# Mutating a nanobody against olivetolic acid cyclase

The surface covered by the starting binder was a largely hydrophobic helical stretch of olivetolic acid cyclase from Cannabis sativa, together with the loop and strand that follow it. The binder was a 126-residue nanobody that reached this surface with all three of its CDR loops. All structures and effects on binding described here came from a prediction model, and none from a laboratory test.

Target sequence: MAVKHLIILKFKDEITEAQKEEFFKTYVNLVNIIPAMKDVYWGKDVTQKNKEEGYTHIVEVTFESVETIQDYIIHPAHVGFGDVYRSFWEKLLIFDYTPRK

Starting nanobody: QVQLQESGGGLVQAGGSLRLSCAASGNGIILILMGWYRQAPGKERELVASILISGNTKYADSVKGRFTISRDNAKNTVYLQMNSLKPEDTAVYYCAALSYRLWLLHPLDLDENGYWGQGTQVTVSS

Folding the sequences together gives this model.
Amino acid sequence: MAVKHLIILKFKDEITEAQKEEFFKTYVNLVNIIPAMKDVYWGKDVTQKNKEEGYTHIVEVTFESVETIQDYIIHPAHVGFGDVYRSFWEKLLIFDYTPRK
Amino acid sequence: QVQLQESGGGLVQAGGSLRLSCAASGNGIILILMGWYRQAPGKERELVASILISGNTKYADSVKGRFTISRDNAKNTVYLQMNSLKPEDTAVYYCAALSYRLWLLHPLDLDENGYWGQGTQVTVSS
Repeated sequence: MAVKHLIILKFKDEITEAQKEEFFKTYVNLVNIIPAMKDVYWGKDVTQKNKEEGYTHIVEVTFESVETIQDYIIHPAHVGFGDVYRSFWEKLLIFDYTPRK
Repeated sequence: QVQLQESGGGLVQAGGSLRLSCAASGNGIILILMGWYRQAPGKERELVASILISGNTKYADSVKGRFTISRDNAKNTVYLQMNSLKPEDTAVYYCAALSYRLWLLHPLDLDENGYWGQGTQVTVSS
């Protein structure tokens, strides 16, 4: 069963738009390096219905299973991304679900 | 829940060597970061060395070139090889670790958010 891995985030105030573009460009490129990652999308909150919560951006990744998420977590490219870029966010929300109709 | 168990401490003459080990046990938790802190009497606890699950390392300036951190990911075990020991290396050495979840939430501040061992005494005599 496919799993959707959602990352909803707020950047720290000092992070520039250029740095945010670098962040997402680098993250999206992980799909070319980490076999477990399928279909990466990201975007900004376009309706801002919950803007007081402070979250502004979302990333969506598809995995074939919960086990393949663990492969991604420990993959050197993902760990290296986190080591460089985890200082960019103020807070994260992560949600993993299996789509249903 | 993770439990950390240190071993390998003791008394050694200046210029000598010791190897510390720390084994982690617990259910299914990925330890992204493992490392060693030390605390001498009357001083604050300080980072000695840390190692990411990827193999990347960091060292305090005072130990660079003398100490080597390594880990065996299959055994969830971290090691500190301590060479050319000096009296100022005398301290209680603590094993520490961060899970993936905790690593995402905060930088490398293990004191507030990490798992800790009970400590092992290292004493370097002149």

Residues were numbered sequentially along each chain, without an antibody numbering scheme. Each trial made a mutation in the nanobody and compared the variant with the baseline, the best design up to that point.

## Trial 1: I30D

I30D rendered the binder less potent in the prediction. In CDR1, I30 had packed against target Q70 and I74, whereas aspartate only grazed Q70 and I73. A short, charged side chain was probably a poor cover for this greasy patch, and isoleucine was kept.

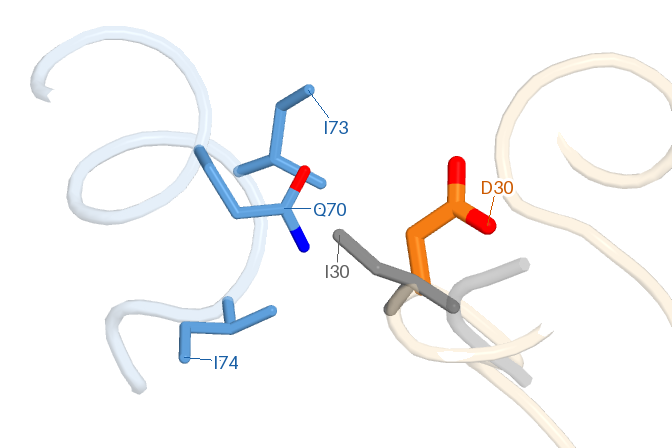
I30D near target Q70, I73 and I74, with the old side chain in gray, the new one in orange and target residues in blue. Here and below, any dashes link polar atoms that lie close in one sampled model; some don't hold up in repeat predictions, and the text doesn't count them.

## Trial 2: I32V

The computed verdict on I32V was reduced binding. I32, also in CDR1, had lightly touched target I73 and V79, and valine kept no consistent contact. Valine is one carbon smaller, so even this marginal hydrophobic reach appeared to matter. The baseline stood.

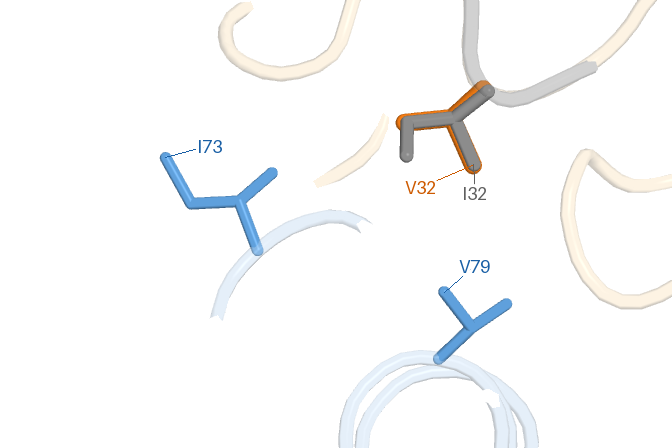
I32V with target I73 and V79.

## Trial 3: W103Y

Against the baseline, the W103Y variant was predicted to bind far more weakly. W103 in CDR3 had lain across target V79, G82, D83 and R86, with a backbone hydrogen bond to R86. With tyrosine, the model could not place the binder reliably. The broad indole ring probably filled space that a single ring could not, and it was retained.

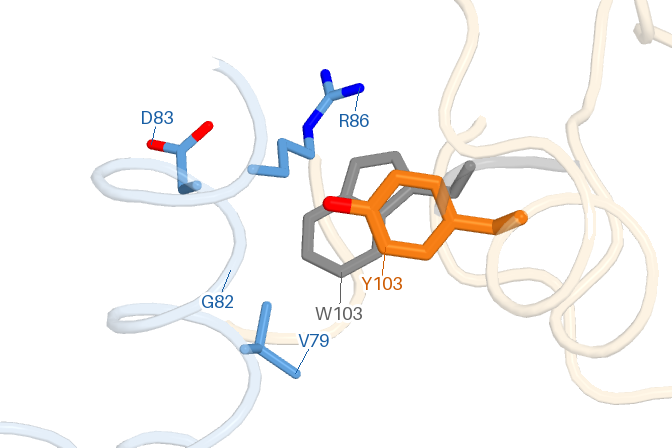
W103Y overlaid on the baseline pose, with target V79, G82, D83 and R86.

## Trial 4: S54Y

Predicted binding of the S54Y variant showed a large loss relative to the baseline. The small S54 in CDR2 had sat against target P76 and V79, but the tyrosine variant had no dependable binding mode. A bulky ring may not have fitted so close to the helix. Serine stayed.

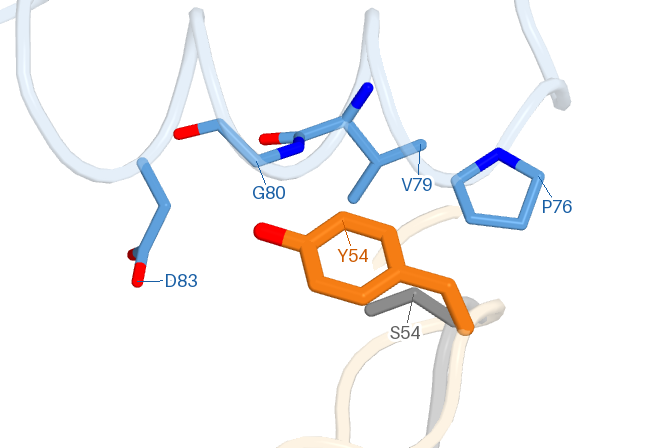
S54Y overlaid on the baseline pose, with target P76, V79, G80 and D83.

## Trial 5: L104M

The computed outcome of L104M was strongly negative for binding. L104 in CDR3 had packed against target W89 and L92 and made a backbone hydrogen bond to W89. Methionine, though also hydrophobic, left the placement of the binder uncertain, suggesting that leucine's compact, branched shape mattered. The mutation was discarded.

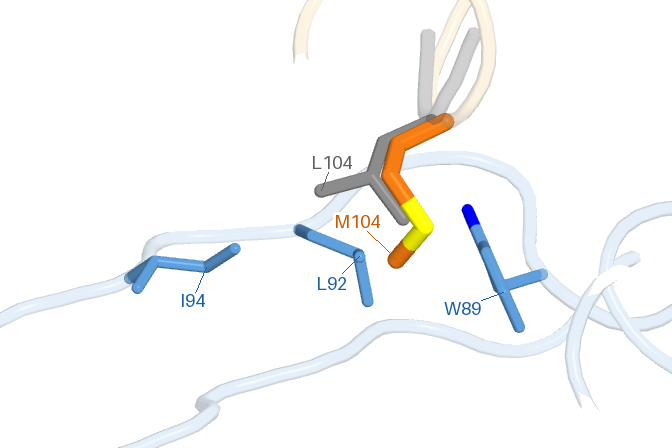
L104M with target W89, L92 and I94.

## Trial 6: L108V

According to the model, L108V likely enhanced binding. Both leucine and valine at this CDR3 position only brushed target R86. Elsewhere, binder I30 gained packing against target I73, while binder I53 lost it against V79. These shifts did not clearly explain the gain. L108V was carried into the baseline.

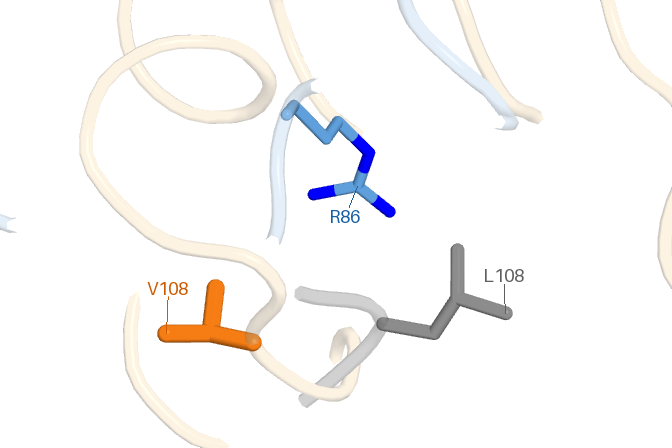
L108V with target R86.

## Trial 7: L104Y

L104Y made the binder far less potent in the model. Leucine's packing against target W89 and L92 and its backbone bond to W89 gave way to an unresolved binding mode. A rigid aromatic ring was presumably the wrong shape for the site, and leucine was kept.

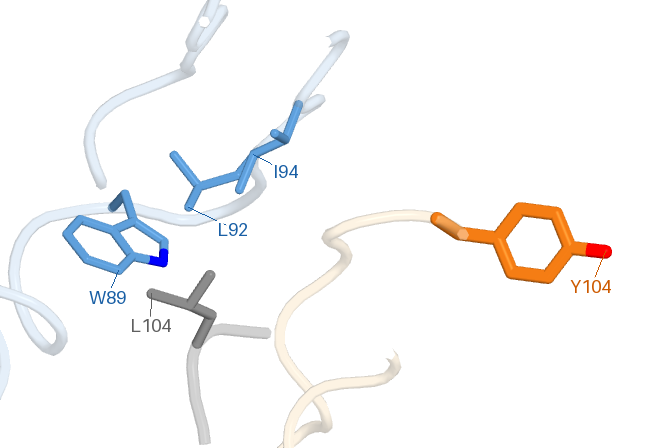
L104Y overlaid on the baseline pose, with target W89, L92 and I94.

## Trial 8: Y100N

For Y100N, the predicted verdict was sharply reduced binding. Y100 in CDR3 had packed against target I73 and H78 and hydrogen-bonded to H78. The asparagine variant could not be positioned with confidence. An amide can form hydrogen bonds, but it probably lacked the reach and packing surface of the ring. The baseline was unchanged.

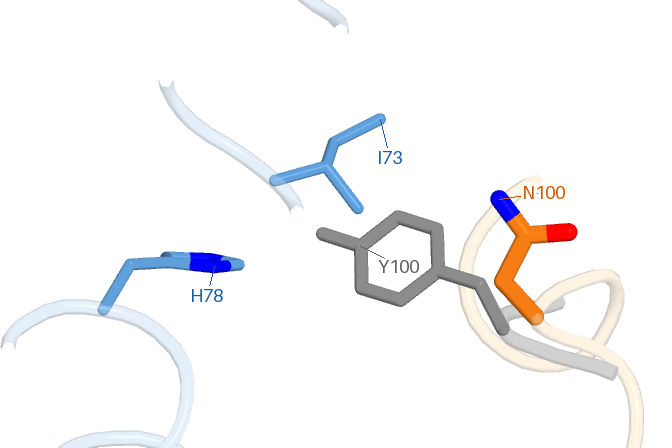
Y100N overlaid on the baseline pose, with target I73 and H78.

## Trial 9: I30Q

Compared with the baseline, I30Q was expected to bind much more weakly and was not adopted. I30 by then packed against target Q70, I73 and I74, while glutamine made only glancing contact with Q70 and I74. The hydrogen bond from binder Y100 to target H78 also disappeared. Since both aspartate and neutral glutamine lost ground, missing hydrophobic packing was a likelier cause than charge alone.

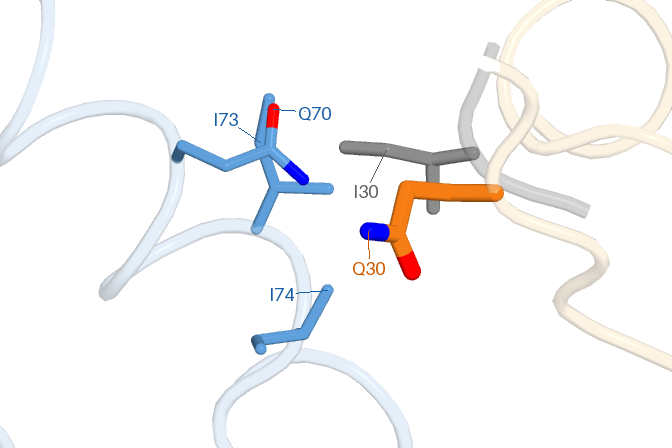
I30Q with target Q70, I73 and I74.

## Trial 10: I53E

When binding was modelled for I53E, the result was a large loss. I53 in CDR2 had rested on target I74, and the glutamate variant yielded no trustworthy arrangement. Burying a carboxylate against a hydrocarbon side chain is costly, which probably accounted for the result. Isoleucine remained.

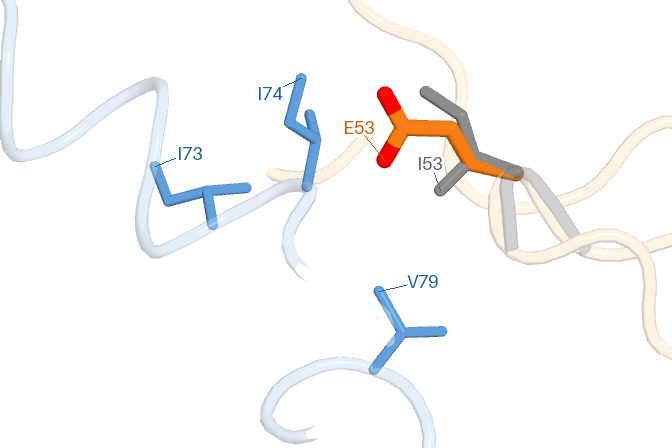
I53E overlaid on the baseline pose, with target I73, I74 and V79.

## Trial 11: L104S

L104S was computed to be strongly negative for binding and was dropped. Leucine had anchored the loop at target W89 and L92, whereas the small, polar serine gave no reliable complex. Methionine, tyrosine and serine could all in principle make the same backbone hydrogen bond, so their losses pointed to the fit of the leucine side chain.

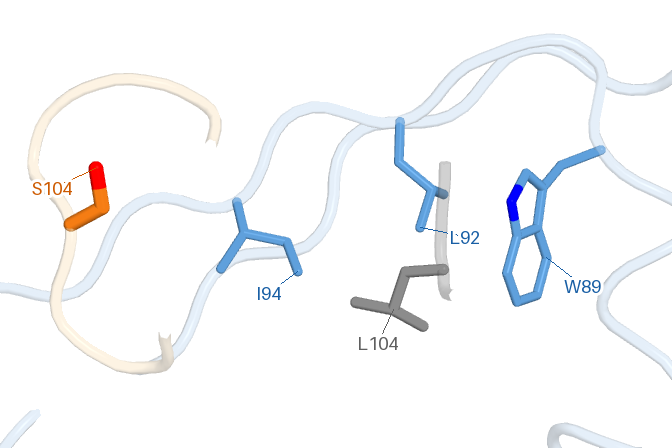
L104S overlaid on the baseline pose, with target W89, L92 and I94.

## Trial 12: I32K

The model indicated that I32K likely diminished binding by a wide margin. I32 had only skimmed target I73 and V79, yet with lysine the binder's position became uncertain. A long, charged side chain may have been hard to accommodate beside these nonpolar residues, or may have disturbed the binder's loops. It was not kept.

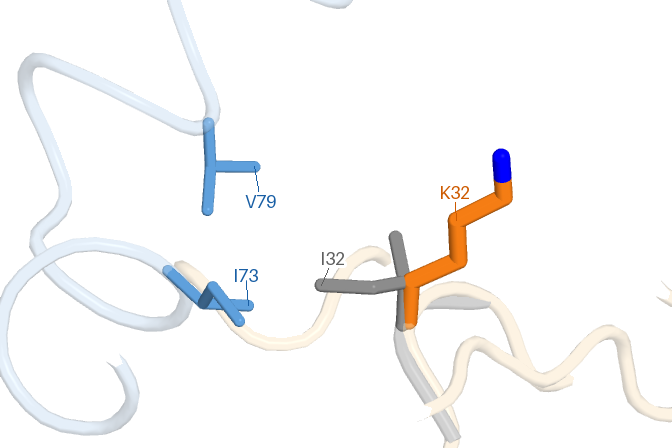
I32K overlaid on the baseline pose, with target I73 and V79.

## Trial 13: S54N

S54N left the binder's predicted potency about the same. Asparagine packed against target P76 and V79, as serine had. Binder I53 regained contact with target V79, while binder I30 lost its packing against I73. The site apparently had room for a modest polar side chain, though not for tyrosine. With no clear gain, serine stayed.

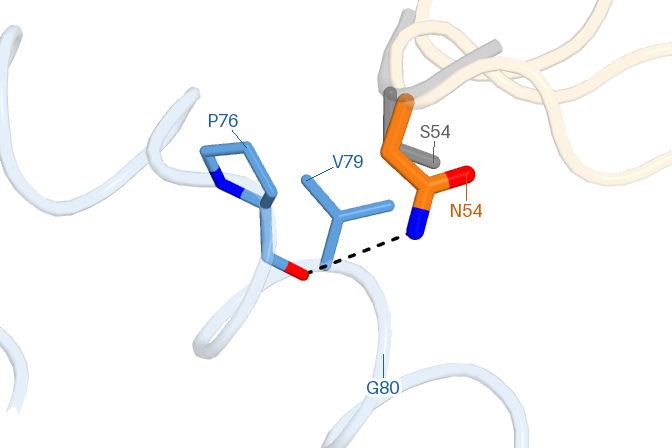
S54N with target P76, V79 and G80.

## Trial 14: Y100H

The model's verdict on Y100H was greatly reduced binding. Tyrosine had packed against target I73 and H78, but histidine produced no well-defined complex. Aromatic character alone seemed insufficient, perhaps because imidazole is smaller and more polar. Tyrosine was retained.

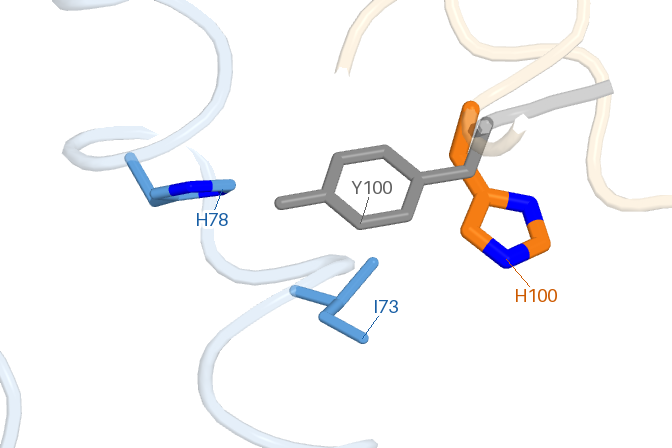
Y100H with target I73 and H78.

## Trial 15: P107D

Set against the baseline, the P107D variant was predicted to bind more tightly. P107 in CDR3 had made only faint contact with target R86 and S87. Aspartate formed a salt bridge with target K12 and packed against S87, and binder I53 gained packing against target V79. Pairing the new charge with a lysine was the likeliest source of the gain. P107D joined L108V in the baseline.

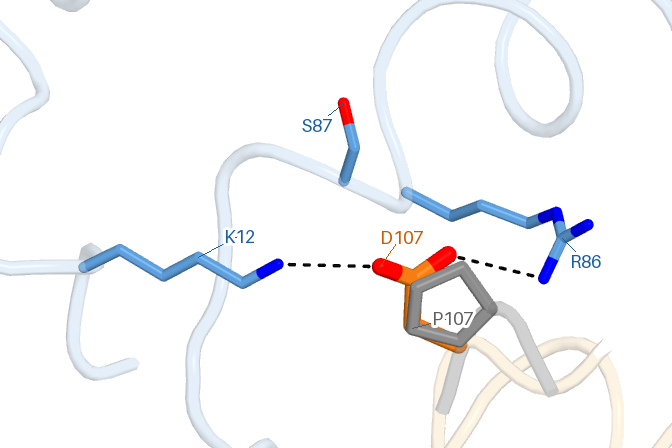
P107D with target K12, R86 and S87.

## Trial 16: I32D

Modelled binding of I32D fell far below the baseline. In this background I32 packed against target V79, and the aspartate variant did not settle convincingly on the target. Taken with valine and lysine, the result suggested a need for a full-sized hydrophobic residue, with neither charge tolerated. The baseline held.

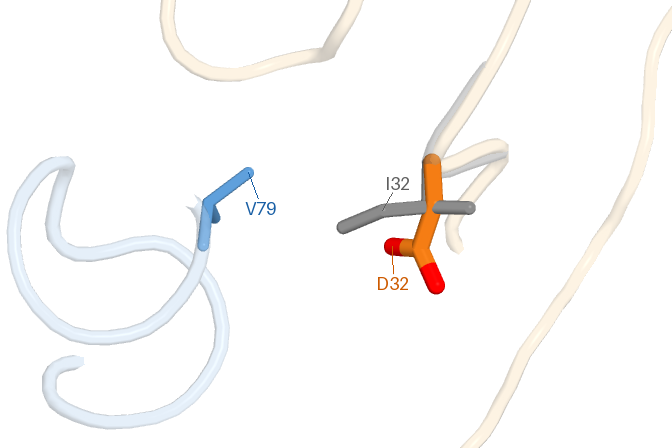
I32D overlaid on the baseline pose, with target V79.

## Trial 17: Y100A

The computed effect of Y100A on binding was strongly negative. Y100 had packed against target I73 and H78, by then without its hydrogen bond, while alanine only grazed I73. Binder L104 exchanged packing on target W89 for H78, and binder L105 reached target I94. CDR3 appeared to shift without making up for the missing ring, and the variant was set aside.

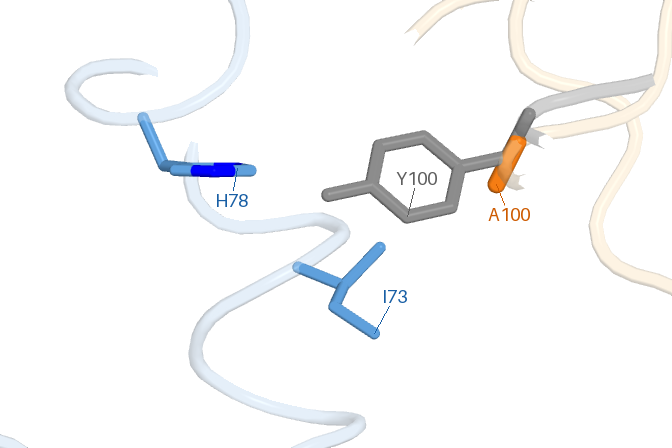
Y100A with target I73 and H78.

## Trial 18: H106P

By the model's account, H106P likely enhanced binding. H106 in CDR3 had made a backbone hydrogen bond to target R86 in the starting design, but had no persistent contact in the current baseline. Proline packed against target W89 and E90. Its ring supplied nonpolar surface and may also have stiffened the loop. The mutation was kept.

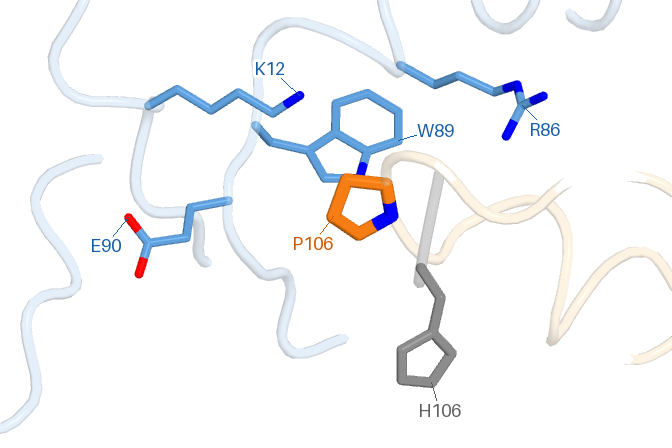
H106P with target K12, R86, W89 and E90.

## The resulting design

The best design carried H106P, P107D and L108V, all in CDR3. It was predicted to bind far better than the starting nanobody, with a confidently modelled interface.

Final nanobody: QVQLQESGGGLVQAGGSLRLSCAASGNGIILILMGWYRQAPGKERELVASILISGNTKYADSVKGRFTISRDNAKNTVYLQMNSLKPEDTAVYYCAALSYRLWLLPDVDLDENGYWGQGTQVTVSS

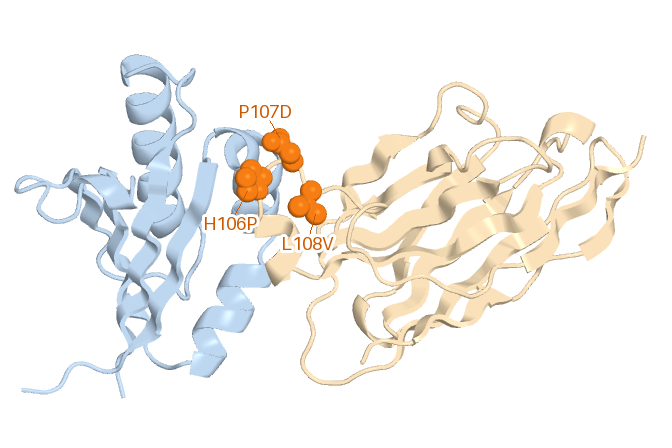
The whole final complex, with the target in pale blue, the binder in pale orange and the side chains that differ from the start as orange spheres.

## What the predictions favored

On the target's helical face, the predictions favored hydrophobic cover: binder I30 on I73 and I74, I53 on I74 and V79, and I32 near V79. Binder L52 also packed against V79 and D83 but was never varied. Binder position 54, against target P76 and V79, accepted serine or asparagine.

In the binder's CDR3, the model favored Y100 on target I73 and H78, W103 across V79, G82, D83 and R86, and L104 on L92 with its backbone bonded to W89. Every replacement tried at these positions brought a large predicted loss. The room for improvement lay just beyond them, with binder P106 against target W89 and E90, D107 paired with K12, and V108, whose backbone bonded to R86 in the final complex.

The predictions argued against the charged or polar replacements tried at binder positions 30, 32 and 53, against shortening I32, and against a bulky ring at 54. They also disfavored smaller side chains at 100 and 103 and any of the tested departures from leucine at 104. Added charge helped only where it met an opposite charge on the target.